The target was the medium/long-chain acyl-CoA thioesterase YigI.

Target sequence: MDQKTLEHLPPIHHHLGGHNIYWNDKNTELTIHYTALESFTNPRGTVEGGMICAMLDDVMGLFAFLANDSKPATTINLTMDFLRPCAVGEVLTKCRFIKQGKTVLNLESEAWQNNKMIARSTANFLVLD

Starting binder sequence: MSKRELYLEFKAIAEDFLAKADELDIPDQFVYQDRLTNLFVQITGSIELQEAFSSAFSDVQAKNGGDAEALKAVVSKALEAAEKYQ

All structures and outcomes here were computed by a structure prediction model, and real binding may differ.

Round 1 changed Arg35 to Glu in the binder's second helix, where the arginine grazed the target's Gln3. Predicted binding was much weaker, and the model could not place the binder reliably. So light a contact does not explain this, but the new negative charge may have been unwelcome near the target's acidic Glu7.

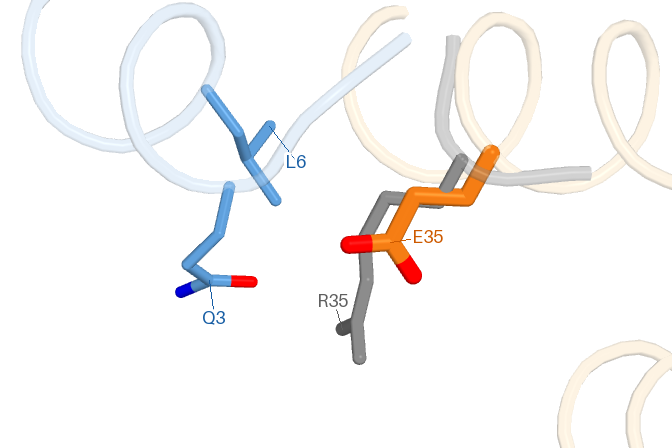
Arg35 to Glu near target Gln3 and Leu6, with the old side chain gray, the new one orange and target residues blue. The close-ups each come from a single predicted structure, whose polar contacts are dashed; a bond that most other predictions lack is treated as absent in the text.

In round 2, the binder's Pro27, which rested against target His14 and His15, became Val. The variant was far inferior by the score and had no dependable binding mode. Proline's compact ring may have fitted the histidines, or shaped this early part of helix 2, in a way that branched valine could not.

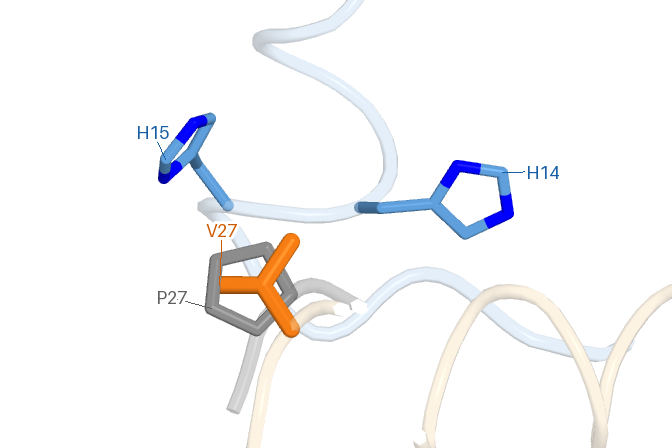
Pro27 to Val beside target His14 and His15.

Round 3 combined Phe30 to Ser, Asp34 to Gln and Ser58 to Tyr. Phe30 had covered the target's His14, Gly17, His19, Thr35 and Leu37. Asp34 had hydrogen-bonded to His14 and the Asn20 backbone, and Ser58, in helix 3, to His19, Thr35 and Glu90. Predicted binding weakened sharply, leaving the binder's position uncertain. Larger side chains may have disrupted these close polar contacts, although no mutation could be singled out.

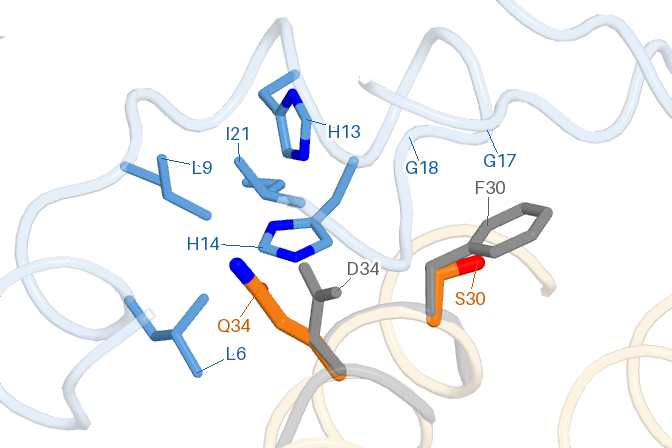
Asp34 to Gln and Phe30 to Ser, overlaid on the earlier pose, near target His13, His14 and Gly17.

Round 4 tested Gln33 to Asp, Asn38 to Val and Ser58 to Asn. All the original residues formed hydrogen bonds with the target: Gln33 to His19, Asn38 to the Met1 backbone, and Ser58 to His19, Thr35 and Glu90. By the score, the result was greatly inferior, and no convincing complex emerged. Valine's inability to form side-chain hydrogen bonds was one possible cause among several.

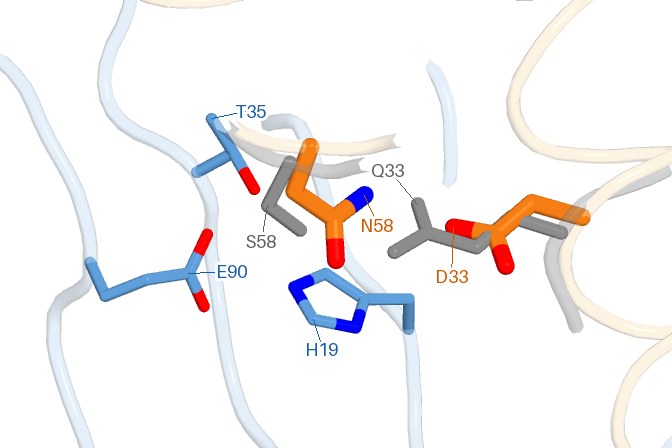
Ser58 to Asn and Gln33 to Asp near target His19, Thr35 and Glu90.

The mutations in round 5 were Ile26 to Leu, Val31 to Glu and Gln33 to Phe, at positions touching the target's Leu37, His14 and His19, respectively. Predicted binding was far weaker, with no settled pose. A charge at a nonpolar contact or a bulky ring beside His19 could have been responsible.

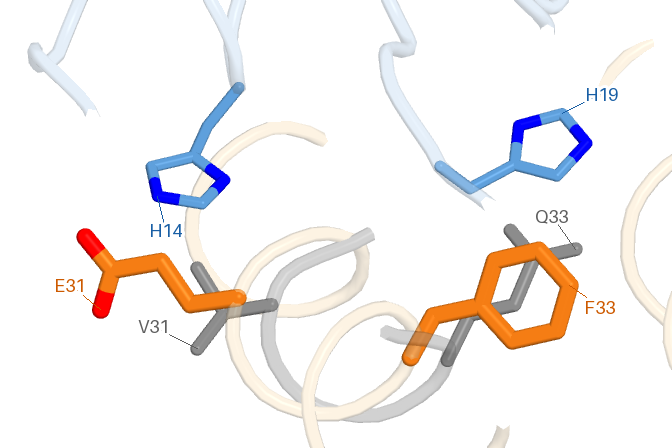
Gln33 to Phe and Val31 to Glu beside target His14 and His19.

Round 6 brought together Glu9 to Ile in helix 1, Asp34 to Asn and Arg35 to Glu. Glu9 and Arg35 only brushed the target's Gln3, whereas Asp34 engaged His14, His19 and Asn20. This design was markedly inferior by the score and could not be positioned with confidence. Arg35 to Glu had done as much alone, so little could be learned about the other mutations.

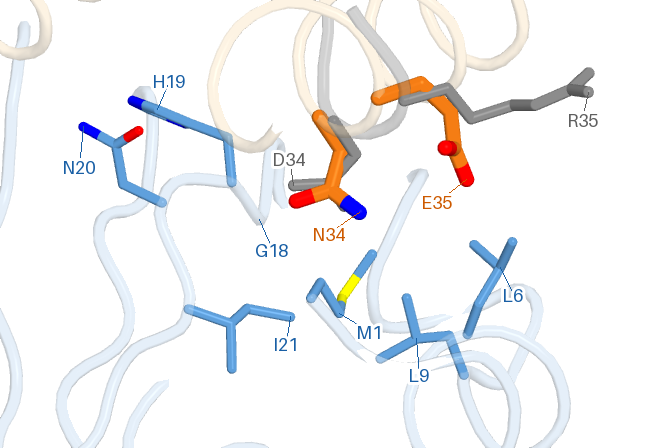
Asp34 to Asn and Arg35 to Glu near target Leu6, His19 and Asn20.

Round 7 changed Glu9 to Thr, Phe30 to Ser and Arg35 to Ser, altering both light contacts with target Gln3 and the broad patch between His14 and Leu37. Predicted binding was again much weaker, and the pose was unresolved. Either the lost positive charge or the very short side chain at position 30 may have contributed. The starting design remained the best design so far.

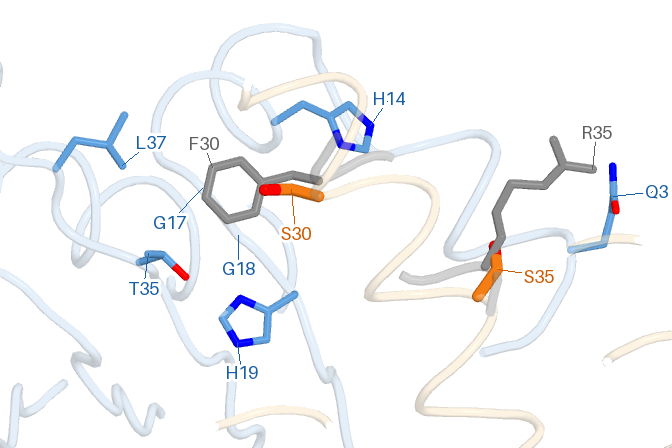
Phe30 to Ser and Arg35 to Ser near target Gln3, His14 and His19.

Round 8 introduced Phe30 to Asn, Gln33 to Leu and Glu80 to Ala. Phe30 lay across the target's His14 to Leu37 patch, Gln33 hydrogen-bonded to His19, and Glu80, in helix 4, had no consistent target contact. The combination was superior by the score and was carried forward. Asn30 touched less of the target but hydrogen-bonded to the His14 backbone, Leu33 lay against His19, and Ala80 stayed out of the interface. The binder's Asp34 and Thr37 gained hydrogen bonds to His13 and Asn20, respectively, while those from Ser54 and Ser58 to His19 and from Asp34 to Asn20 disappeared. An amide may suit the exposed backbone of this target loop, but credit belonged to the mutations as a set.

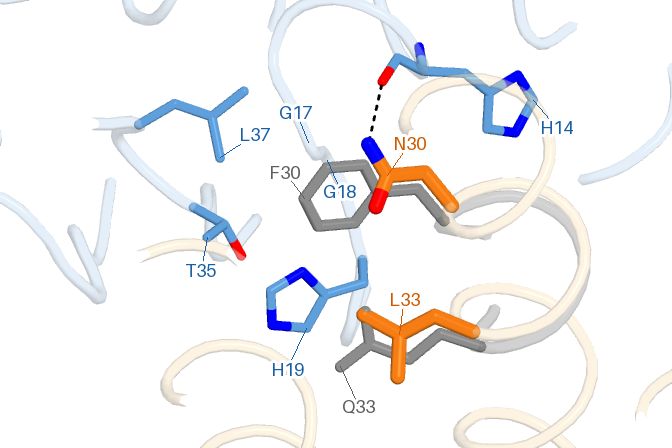
Phe30 to Asn and Gln33 to Leu near target His14, Gly17 and His19.

In round 9, the mutations were Ile26 to Leu, Pro27 to Gln and Thr37 to Gln. Ile26 had contacted the target's Leu37, Pro27 had met His15, and Thr37 had hydrogen-bonded to Asn20. Against the best design so far, predicted binding was far weaker, and no reliable pose was found. This fitted the earlier sensitivity of Pro27, although the other mutations may also have mattered.

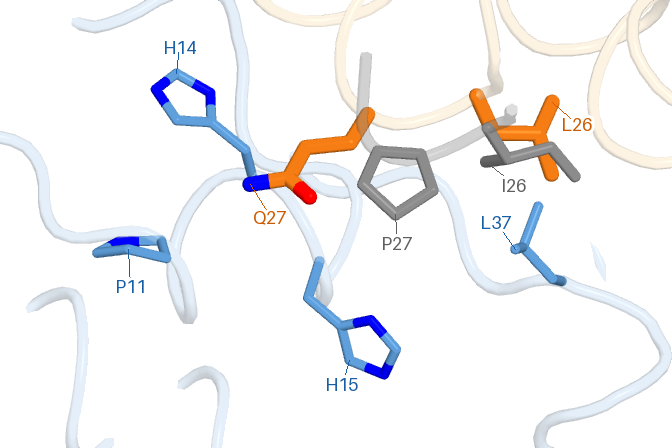
Pro27 to Gln and Ile26 to Leu near target His14, His15 and Leu37.

Round 10 changed only Gln61 to Leu, at a helix 3 position that skimmed the target's Thr35 and Leu37. Predicted binding became much stronger, and the mutation was kept. Leu61 touched the same residues just as lightly, so its own contacts did not account for the gain. Elsewhere, the binder's Arg35 formed a salt bridge with Glu7, Asn30 reached Gly17 and Asp34 settled against His14, while Pro27 left His15. Leucine may have stabilized the helix or better suited the nonpolar edge near Leu37.

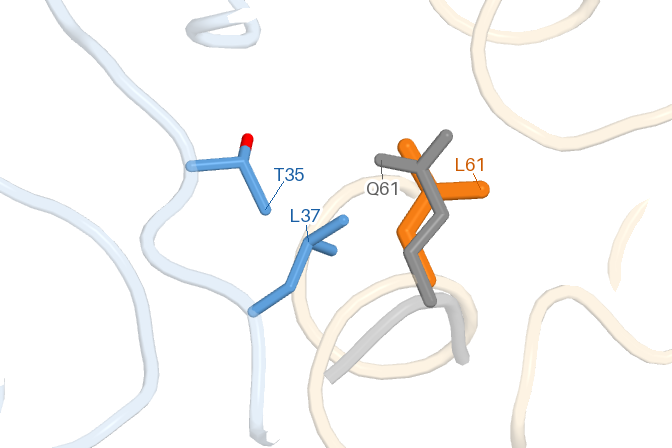
Gln61 to Leu beside target Thr35 and Leu37.

Round 11 tested Phe57 to Trp in helix 3, where the phenylalanine had no lasting contact with the target. The variant proved inferior by the score and was dropped. Trp57 made no steady contact either. The binder's Glu9 gained a hydrogen bond to Gln3, but Asp34 lost its bond to His14 and Arg35 its salt bridge with Glu7. The larger ring may have shifted the binder's helices.

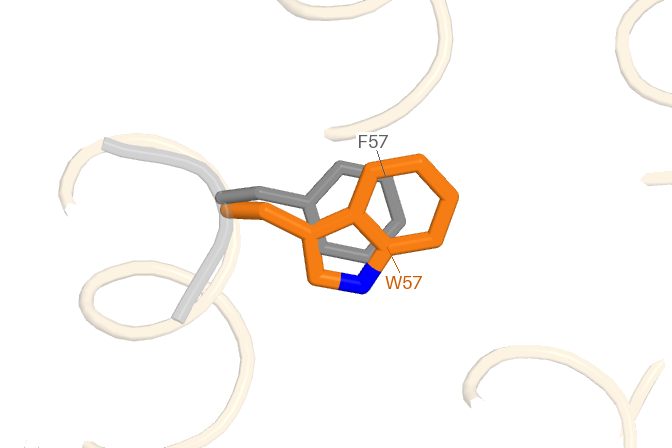
Phe57 to Trp, with no target residue close enough to be drawn.

Round 12 combined Asp34 to Val, Asn38 to Tyr and Ile47 to Leu. Asp34 had hydrogen-bonded to target His13 and His14, Asn38 had bonded to Gln3 and the Met1 backbone, and Ile47 had leaned on Tyr22. Predicted binding was considerably weaker, with no trustworthy placement. Removing the small polar groups at positions 34 and 38 was a plausible cause, though neither was tested alone.

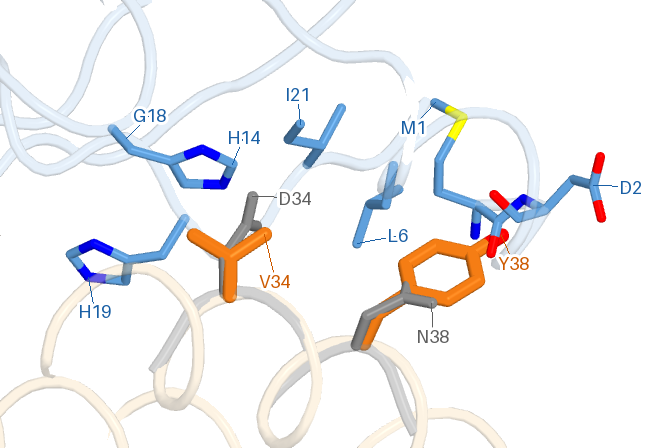
Asp34 to Val and Asn38 to Tyr, overlaid on the earlier pose, near target Met1, His14 and His19.

In round 13, Lys63 of helix 3, which scarcely reached the target's Val88, became Arg. Predicted binding was essentially unchanged, and lysine was retained. Arg63 lay against Val88 and hydrogen-bonded to its backbone, but a bond at this edge may have offered little over contact with water.

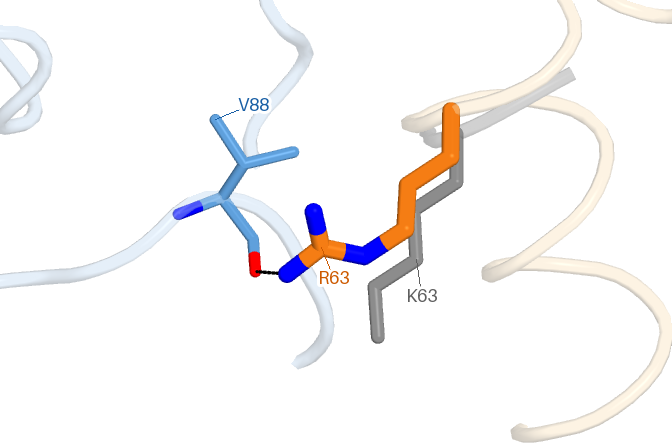
Lys63 to Arg beside target Val88.

Round 14 made the mutations Glu9 to Lys, Asn30 to Val and Arg35 to Leu. Glu9 had sat near the like-charged target Glu7, Asn30 had hydrogen-bonded to the His14 backbone, and Arg35 had paired with Glu7. The score showed this design to be far inferior. Lys9 merely grazed Gln3, Val30 still met His14 and Gly17 but without the hydrogen bond, and Leu35 touched Leu6 and Glu7. The binder's Asp34 traded its bond to His13 for one to the Asn20 backbone, Gln50 lost its bond to Asn20, and Ile47 left Tyr22. Nonpolar contact apparently could not replace the lost polar interactions.

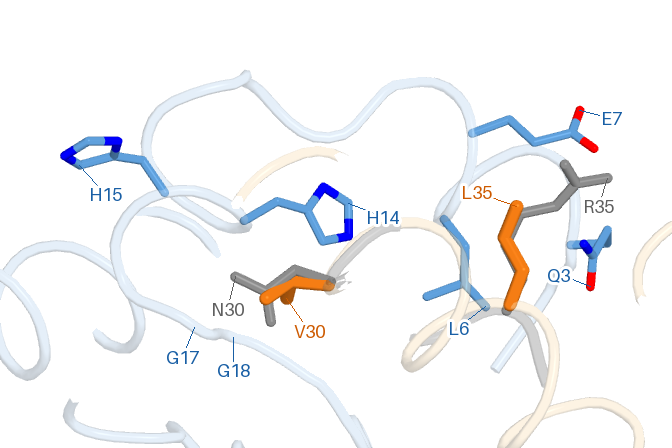
Asn30 to Val and Arg35 to Leu near target Leu6, Glu7, His14 and Gly17.

Round 15 changed Leu33 to Thr, where the leucine rested on target His19. Much weaker predicted binding followed, and the binder had no well-defined position. Threonine is shorter and less favorable in a helix, so it may have failed to cover the histidine or unsettled helix 2.

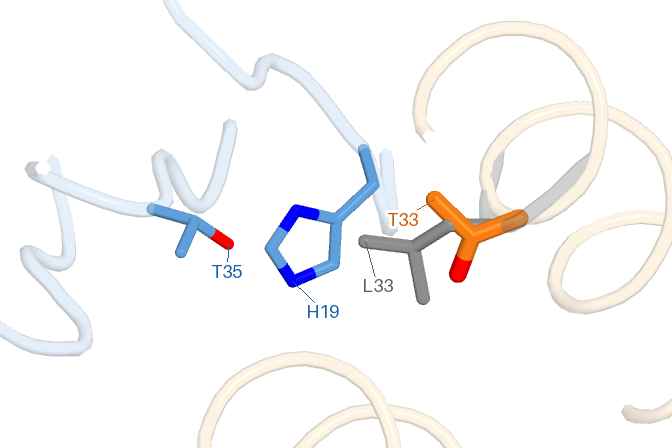
Leu33 to Thr near target His19 and Thr35.

Round 16 tested Lys63 to Phe at the marginal contact with target Val88. Predicted binding was stronger, and the mutation was adopted. Phe63 lay against Val88 and Gly89. The binder's Asn30 now hydrogen-bonded to the His14 side chain and the Gly18 backbone instead of the His14 backbone, and Asp34 lost its bond to His14. A rigid, nonpolar ring probably covered this loop better than flexible, charged lysine or arginine.

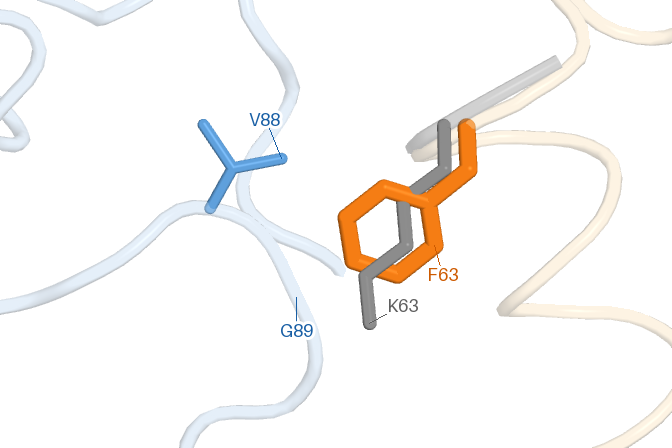
Lys63 to Phe beside target Val88 and Gly89.

The best design overall carried Phe30 to Asn, Gln33 to Leu, Gln61 to Leu, Lys63 to Phe and Glu80 to Ala. It was far superior to the starting design by the score, and its interface was predicted with confidence.

Final binder sequence: MSKRELYLEFKAIAEDFLAKADELDIPDQNVYLDRLTNLFVQITGSIELQEAFSSAFSDVLAFNGGDAEALKAVVSKALAAAEKYQ

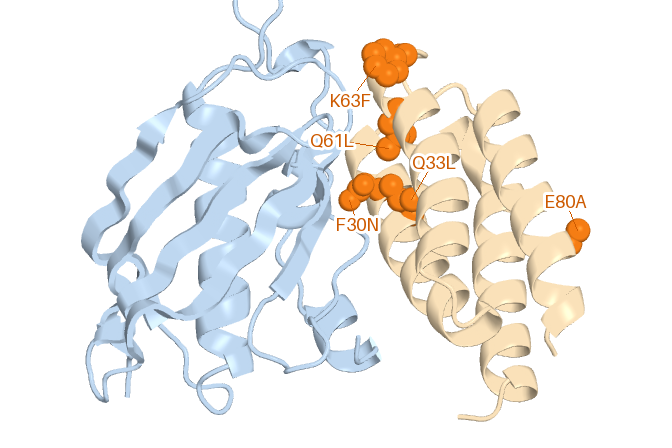
The final complex, with the target pale blue, the binder pale orange and side chains that differ from the start shown as orange spheres.

The predictions favored a binder whose second helix followed the target's histidine-rich stretch from His13 to Asn20. Short polar side chains supplied hydrogen bonds: Asn30 to His14 and Gly18, Asp34 to His13, Thr37 to Asn20, and Asn38 to Met1. Nonpolar residues flanked them, with Ile26 on Leu37, Pro27 on His15, Val31 on His14 and Leu33 on His19. On helix 3, the favored arrangement had small hydroxyl groups at Ser54 and Ser58 facing target Asn20 and Thr35, leucine at position 61, and an aromatic ring at position 63 over Val88 and Gly89.

The clearest mutations to avoid, each disfavored on its own, were Arg35 to Glu, Pro27 to Val, Leu33 to Thr and, less severely, Phe57 to Trp. The predictions also argued against replacing Asp34, Asn38 or Ser58, or placing serine or valine at position 30, although that evidence came only from combined mutations.